User: The target is a bacterial NADH:ubiquinone oxidoreductase 30 kDa subunit domain-containing protein.

Target sequence: MLTNVKEISRDTLLNEVAAMMPQGYRFVTMTCVDCGEYHDIMYHFDKDYVLSTLRLKLLKGQKLPSISDIIFAAIIVENEIRDLFGIPVKGLALNYEGRFLLTEDAPIAPFNKPVVNTETKSNN

Starting minibinder: NEKIEEFLEIAKFQLAEKQLTGSLALAESIIRLINDNKKGKVKLPSKLVDEGEKLAKEILKKFFEYVKIYRKKPDEKIAKEFLKENFKILFKLV

Modelled complex:
Amino acid sequence: MLTNVKEISRDTLLNEVAAMMPQGYRFVTMTCVDCGEYHDIMYHFDKDYVLSTLRLKLLKGQKLPSISDIIFAAIIVENEIRDLFGIPVKGLALNYEGRFLLTEDAPIAPFNKPVVNTETKSNN
Amino acid sequence: NEKIEEFLEIAKFQLAEKQLTGSLALAESIIRLINDNKKGKVKLPSKLVDEGEKLAKEILKKFFEYVKIYRKKPDEKIAKEFLKENFKILFKLV
Repeated sequence: MLTNVKEISRDTLLNEVAAMMPQGYRFVTMTCVDCGEYHDIMYHFDKDYVLSTLRLKLLKGQKLPSISDIIFAAIIVENEIRDLFGIPVKGLALNYEGRFLLTEDAPIAPFNKPVVNTETKSNN
Repeated sequence: NEKIEEFLEIAKFQLAEKQLTGSLALAESIIRLINDNKKGKVKLPSKLVDEGEKLAKEILKKFFEYVKIYRKKPDEKIAKEFLKENFKILFKLV
């Protein structure tokens, strides 16, 4: 169970991230959870190895602003989240476009919470 | 509360959810913390150090397995170059 979680919004994301850096925080990574109607997106930072998390709910169809202009290291995980969850990420500083996770050689489907459950598979 | 515990929690979650680059980033932080423990900059219980090293190795193993499975062309060089560019601490382990 995570401690030090701050709920933020898409509109405040860049300001909140920018405010973390002067306080001496290091960006760690992001977590994305497909919650059906929205994605739960968490930005993990640490200071002296104590984690702090900015948490954002992104409605499906909304664009996620890239933080890569502030934190270049976020490029990798932002590309992964876009590729795996189908989230449009606006303003990516560097785009890997499937080079790592979604390549023509890989049998990868973009991952959102699958609804290919019992209705499409089990019975005709 | 030990400094490493929440890193381990997030890393295990991301590994289970197959967020590979996220789990690699957590493994990078875990190994950085373990290295600082070895240097005396932080103090960690040996049990959690062992757990962290084991988890980081498992994450690296899953990453290389993913590259083999999904690219269908085993290219350890591409996987190593990705680590070299993005996760320099982990790269030293491979």

All structures and changes in binding here are computed, not measured.

The first variant is p.Leu26Lys/p.Lys73Leu. Binder Leu26 rests on target Val28 and Thr29, while Lys73 has no steady contact. Does predicted binding improve on the start?

Advisor: No, it declines sharply, and no reliable pose emerges. A charge may be unwelcome against that largely nonpolar patch, though either mutation could be responsible.

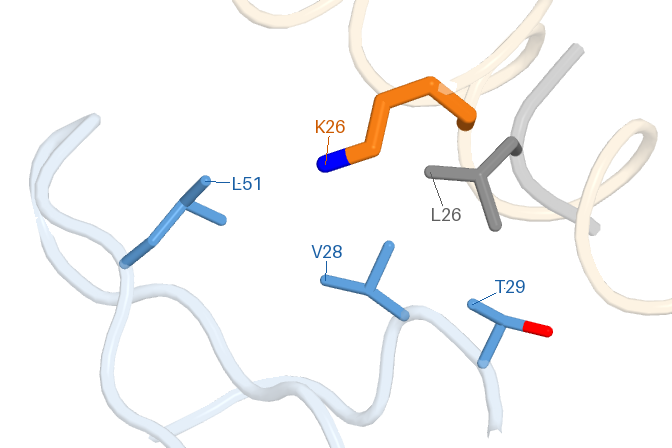
p.Leu26Lys near target Val28 and Thr29, with the old side chain gray, the new one orange and target residues blue. The close-ups each come from a single predicted structure, whose polar contacts are dashed; the text counts only contacts that most of the models share.

User: Is p.Phe7Pro/p.Val42Glu/p.Phe63Arg/p.Arg71Tyr predicted to bind worse? Phe7 lies against target Val28, Asp46, Tyr49 and Leu51, and Arg71 against target Thr103. The others contribute little contact.

Advisor: Yes, far worse. The binder shifts, Tyr71 meets target Leu101, and Pro7 keeps only target Leu51. Proline removes a broad ring and may disturb the first helix.

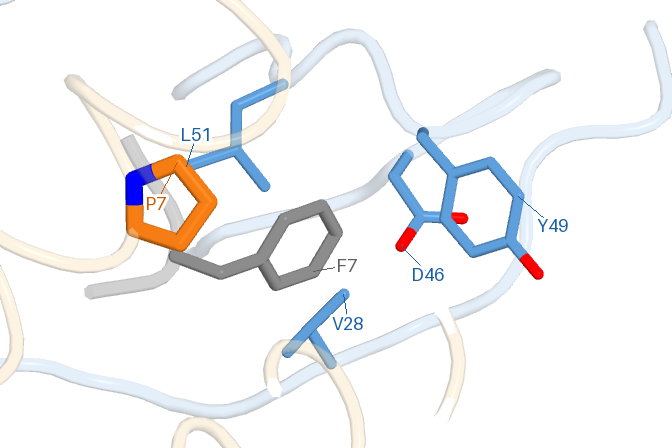
p.Phe7Pro beside target Val28, Asp46, Tyr49 and Leu51.

User: Glu6 touches target Leu2 and hydrogen-bonds to Thr3, while Tyr70 grazes target Ala106. With p.Glu6Val/p.Tyr70Asn, would predicted binding suffer?

Advisor: Yes, badly. Val6 reaches target Leu51 but cannot make those hydrogen bonds, which may secure the target's N-terminus. Asn70 only brushes the target.

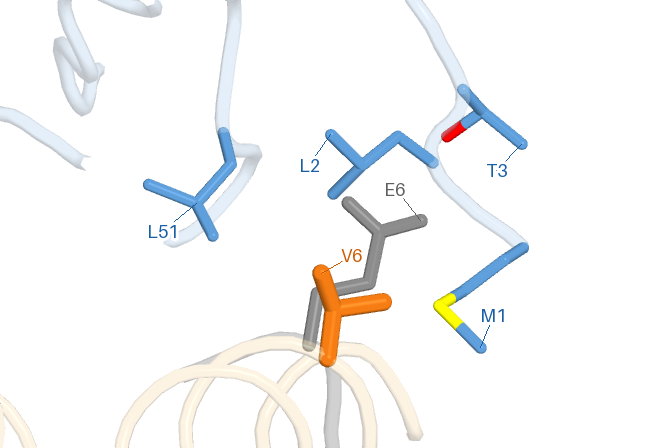
p.Glu6Val near target Leu2, Thr3 and Leu51.

User: Tag the prediction for p.Glu6Ile/p.Leu20Lys/p.Leu26Glu/p.Phe63Tyr as better, worse or tie. Glu6 and Leu26 sit as before, Leu20's backbone bonds to target Glu80, and Phe63 has no stable contact.

Advisor: Much worse, with no trustworthy pose. Removing Glu6's polar group and charging position 26 are both plausible causes.

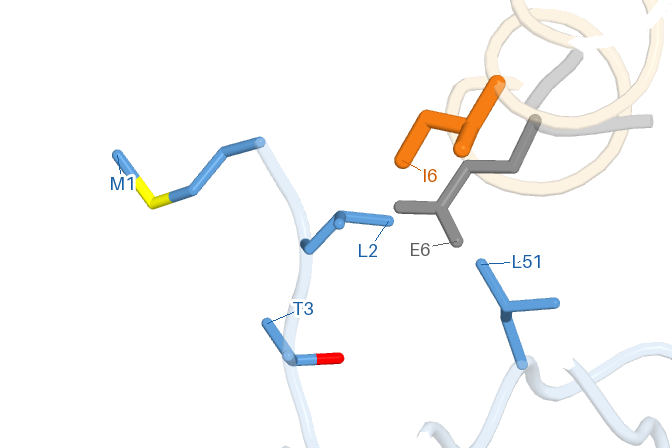
p.Glu6Ile near target Leu2, Thr3 and Leu51.

User: Asp36 hydrogen-bonds to target Tyr49, which Val42 skims. Tyr66 bonds to target Leu101's backbone, and Arg71 touches target Thr103. Does p.Asp36Trp/p.Val42Tyr/p.Tyr66Val/p.Arg71Asn improve predicted binding?

Advisor: No, it falls steeply, and the pose moves. Trp36 lies on target Tyr49 without the hydrogen bond, and the other three make no lasting contact. The losses probably add up.

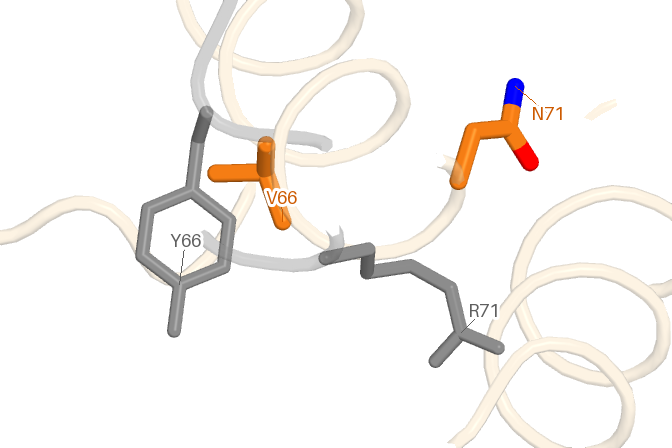
p.Tyr66Val/p.Arg71Asn, with the old binder laid onto the new pose and no target residue close enough to draw.

User: Is p.Lys3Glu/p.Leu20Phe/p.Ser29Ala/p.Arg71Val expected to bind worse? Lys3 forms a salt bridge and hydrogen bond with target Asp48, and Ser29 grazes target Val28 and Tyr49. Leu20 and Arg71 sit as before.

Advisor: Yes, far worse. Phe20 and Ala29 keep their contacts, but Val71 loses the target, and Glu3 retains only target Tyr49. Placing an acid near target Asp48 may turn attraction into repulsion.

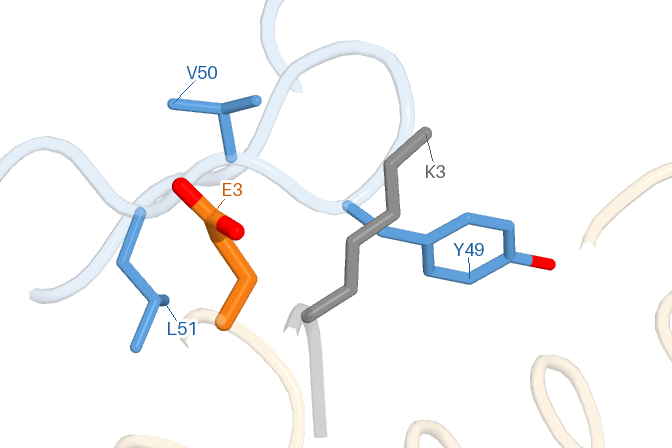
p.Lys3Glu near target Tyr49 and Leu51, with the old binder laid onto the new pose.

User: Phe7 covers the patch around target Leu51, and Phe82 lies on target Ile76 and Phe100. Would p.Phe7Leu/p.Phe82Leu hurt predicted binding?

Advisor: Yes, greatly. The binder shifts, and the leucines scarcely reach target Leu51 and Ile76, respectively. At one or both sites, hydrophobicity seems insufficient without a ring's breadth.

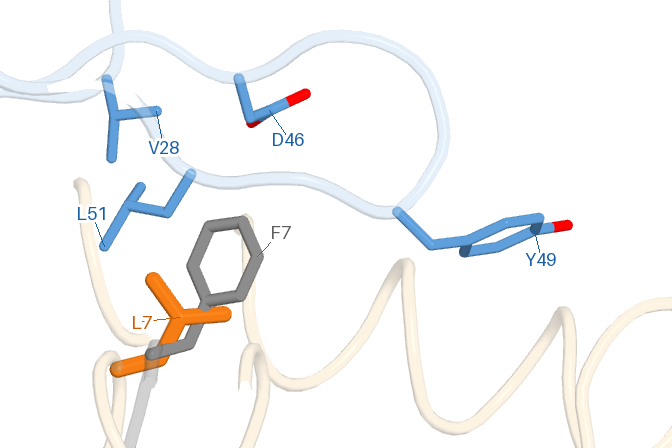
p.Phe7Leu beside target Val28, Asp46, Tyr49 and Leu51.

User: Better, worse or tie for p.Phe63Met/p.Tyr66Trp? Phe63 is off the interface, while Tyr66 touches target Leu101 and bonds to its backbone.

Advisor: Worse, by prediction. Trp66 keeps the packing without the bond, and Met63 stays clear. Binder Phe7 and Asn86 also lose contacts, so the bulkier ring may unsettle the wider fit.

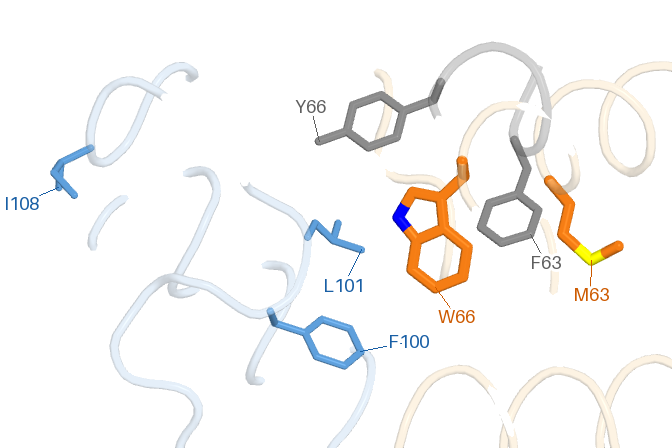
p.Phe63Met/p.Tyr66Trp near target Phe100, Leu101 and Ile108.

User: Gln14 hydrogen-bonds to target Met30 and Thr31. Thr21 touches target Ile76, Glu80 and Phe100, bonding to Glu80 through both side chain and backbone. Does p.Gln14Leu/p.Thr21Leu improve predicted binding?

Advisor: Yes, it improves, making this the best design so far. Leu14 packs against target Thr31, and Leu21 keeps target Ile76 and the backbone bond to Glu80. Binder Gly22 gains a backbone bond to target Thr29. Burying nonpolar surface may outweigh the lost hydrogen bonds, though neither mutation is isolated.

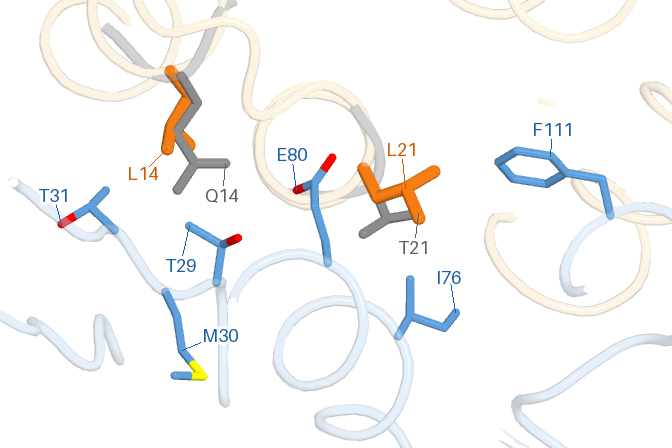
p.Gln14Leu/p.Thr21Leu near target Thr31, Ile76 and Glu80, with the old binder laid onto the new pose.

User: On that design, is p.Phe7Leu/p.Leu33Lys predicted to bind worse? Phe7 holds its usual patch, and Leu33 leans on target Tyr49.

Advisor: Yes, much worse, although Lys33 gains a salt bridge to target Asp46. Leu7 again makes only glancing contact, suggesting that the ring matters.

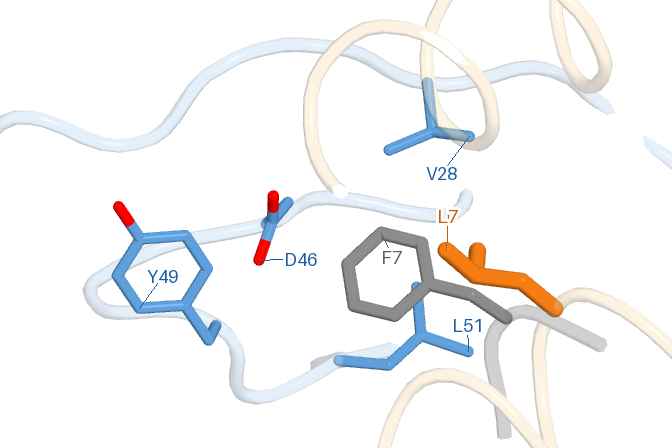
p.Phe7Leu beside target Val28, Asp46, Tyr49 and Leu51.

User: Gln19 bonds to target Cys32's backbone and touches Leu84 and Phe85, while Arg71 now has no steady partner. Would predicted binding suffer with p.Gln19Val/p.Arg71Asp?

Advisor: Yes, severely, and no dependable pose remains. Valine lacks glutamine's reach and bonding amide, a likely cause, though Asp71 may contribute.

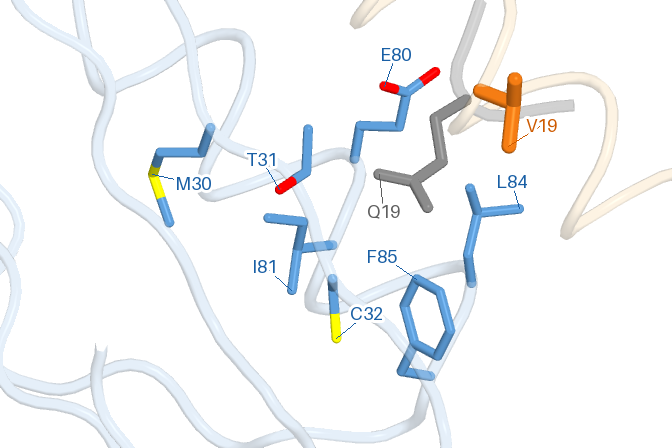
p.Gln19Val near target Cys32, Leu84 and Phe85, with the variant laid onto the earlier pose.

User: How would you tag p.Ala25Phe/p.Leu26Ala/p.Tyr66Phe/p.Tyr70Asn? Ala25 skims target Val28, Thr29 and Val77, and Leu26 rests on the first two. Tyr66 now bonds to target Pro107's backbone, and Tyr70 has no steady contact.

Advisor: Better in the prediction, so it becomes the best design so far. Phe25 nestles among target Phe27, Thr29, Ala73, Ile76 and Val77. Phe66 meets target Phe111, while Ala26 and Asn70 touch lightly. Filling that hydrophobic pocket probably helps, perhaps with Ala26 making room, but all four mutations share the credit.

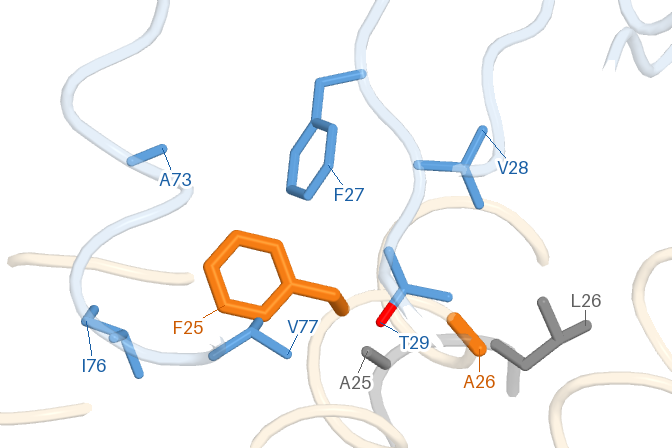
p.Ala25Phe/p.Leu26Ala among target Phe27, Val28, Thr29, Ala73, Ile76 and Val77.

User: Val42 now lies on target Tyr49, and Asn70 brushes the target loop around Thr103. Does p.Val42Trp/p.Asn70Gln improve predicted binding over the best design so far?

Advisor: No, it is on a par and is not kept. Trp42 stays on target Tyr49, and Gln70 bonds to target Asn112's backbone. Such peripheral contacts may add little.

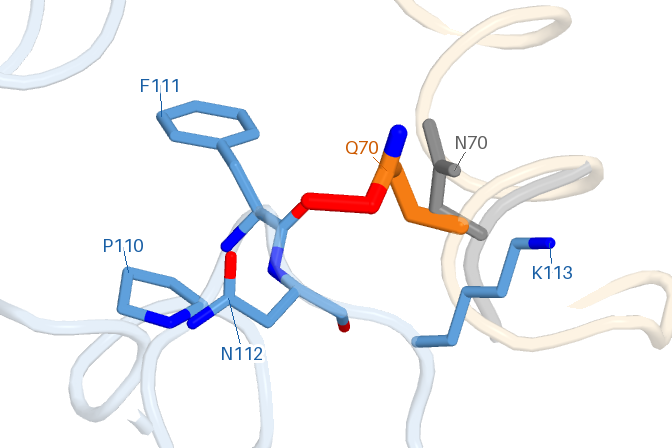
p.Asn70Gln near target Phe111 and Asn112, with the old binder laid onto the new pose.

User: Is p.Phe7Tyr/p.Leu33Ile/p.Asp75Asn/p.Val94Leu expected to bind worse? Phe7 and Leu33 both touch target Tyr49, while Asp75 and Val94 are off the interface.

Advisor: No, about equally, so it is not carried forward. Tyr7 preserves the ring's contacts and adds a hydrogen bond to target Asp46, and Ile33 keeps target Tyr49. Similar shapes probably preserve the fit.

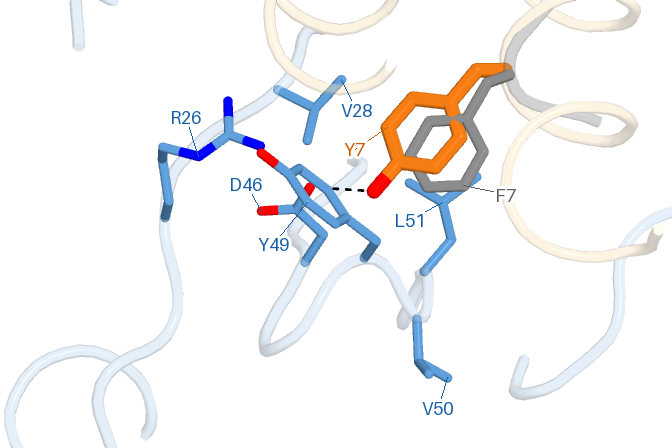
p.Phe7Tyr beside target Val28, Asp46, Tyr49 and Leu51.

User: Leu14 sits on target Thr29 and Thr31, and Lys18 on target Phe111. Would p.Leu14Trp/p.Lys18Ile harm predicted binding?

Advisor: Yes, greatly, leaving no credible pose. Tryptophan may be too bulky against the target strand, or isoleucine may poorly replace lysine's long, flexible chain.

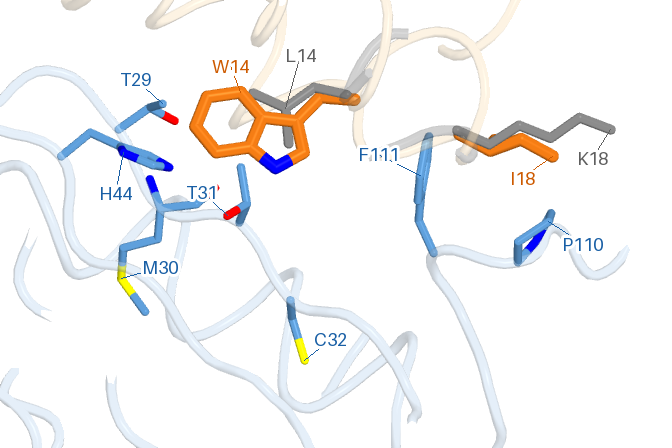
p.Leu14Trp/p.Lys18Ile near target Thr29, Thr31 and Phe111, with the variant laid onto the earlier pose.

User: Better, worse or tie for p.Phe7Gln/p.Phe25Trp/p.Asp36Phe/p.Arg71Glu? Phe7 and Phe25 fill their sites, Asp36 bonds to target Tyr49, and Arg71 grazes the target loop around Thr103.

Advisor: Far worse, as predicted binding goes. Gln7 keeps only target Leu51. Trp25 bonds to target Ala73's backbone but loses Phe27 and Ile76. Phe36 leaves the interface, and Glu71 merely skims target Phe111. Poorer packing at several sites is the likely explanation.

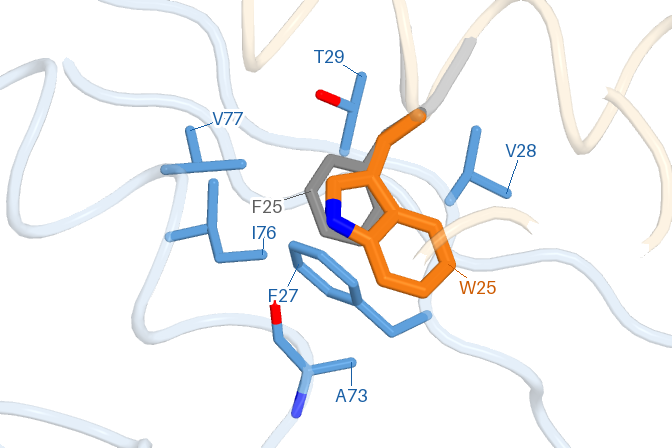
p.Phe25Trp among target Phe27, Thr29, Ala73, Ile76 and Val77.

User: Which design is best overall, and what does this target want?

Advisor: The best carries p.Gln14Leu/p.Thr21Leu/p.Ala25Phe/p.Leu26Ala/p.Tyr66Phe/p.Tyr70Asn and is predicted to bind far better than the start, with a confidently modelled interface.

Final sequence: NEKIEEFLEIAKFLLAEKQLLGSLFAAESIIRLINDNKKGKVKLPSKLVDEGEKLAKEILKKFFEFVKINRKKPDEKIAKEFLKENFKILFKLV

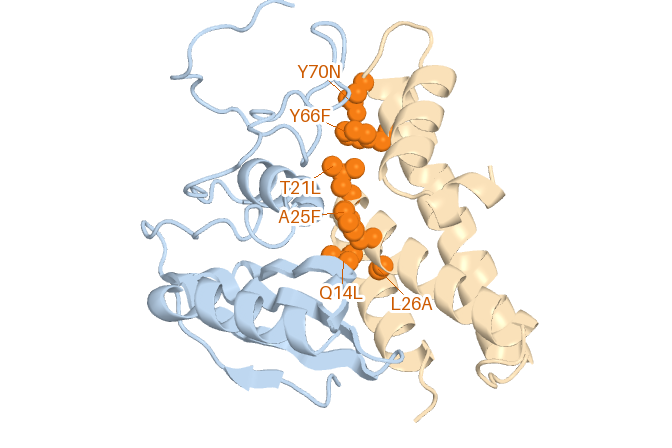
The final complex, with the target pale blue, the binder pale orange and side chains changed from the start as orange spheres.

The predictions favor a hydrophobic center on the binder: phenylalanine or tyrosine at 7 over target Val28 and Leu51, phenylalanine at 25 between target Phe27 and Ile76, and leucines at 14 and 21. Phe82 adds cover on target Ile76 and Phe100, and Phe66 on target Phe111.

They also favor keeping the binder's polar anchors: Lys3 by target Asp48, Glu6 on target Thr3, Gln19 on target Cys32, Asp36 on target Tyr49, and the backbone at 20 to 22 on target Glu80.

They argue against nonaromatic residues at binder position 7, charges at 26, an acid at 3, and tryptophan at 14, 25 or 66. Because every variant combines mutations, these preferences remain inferences.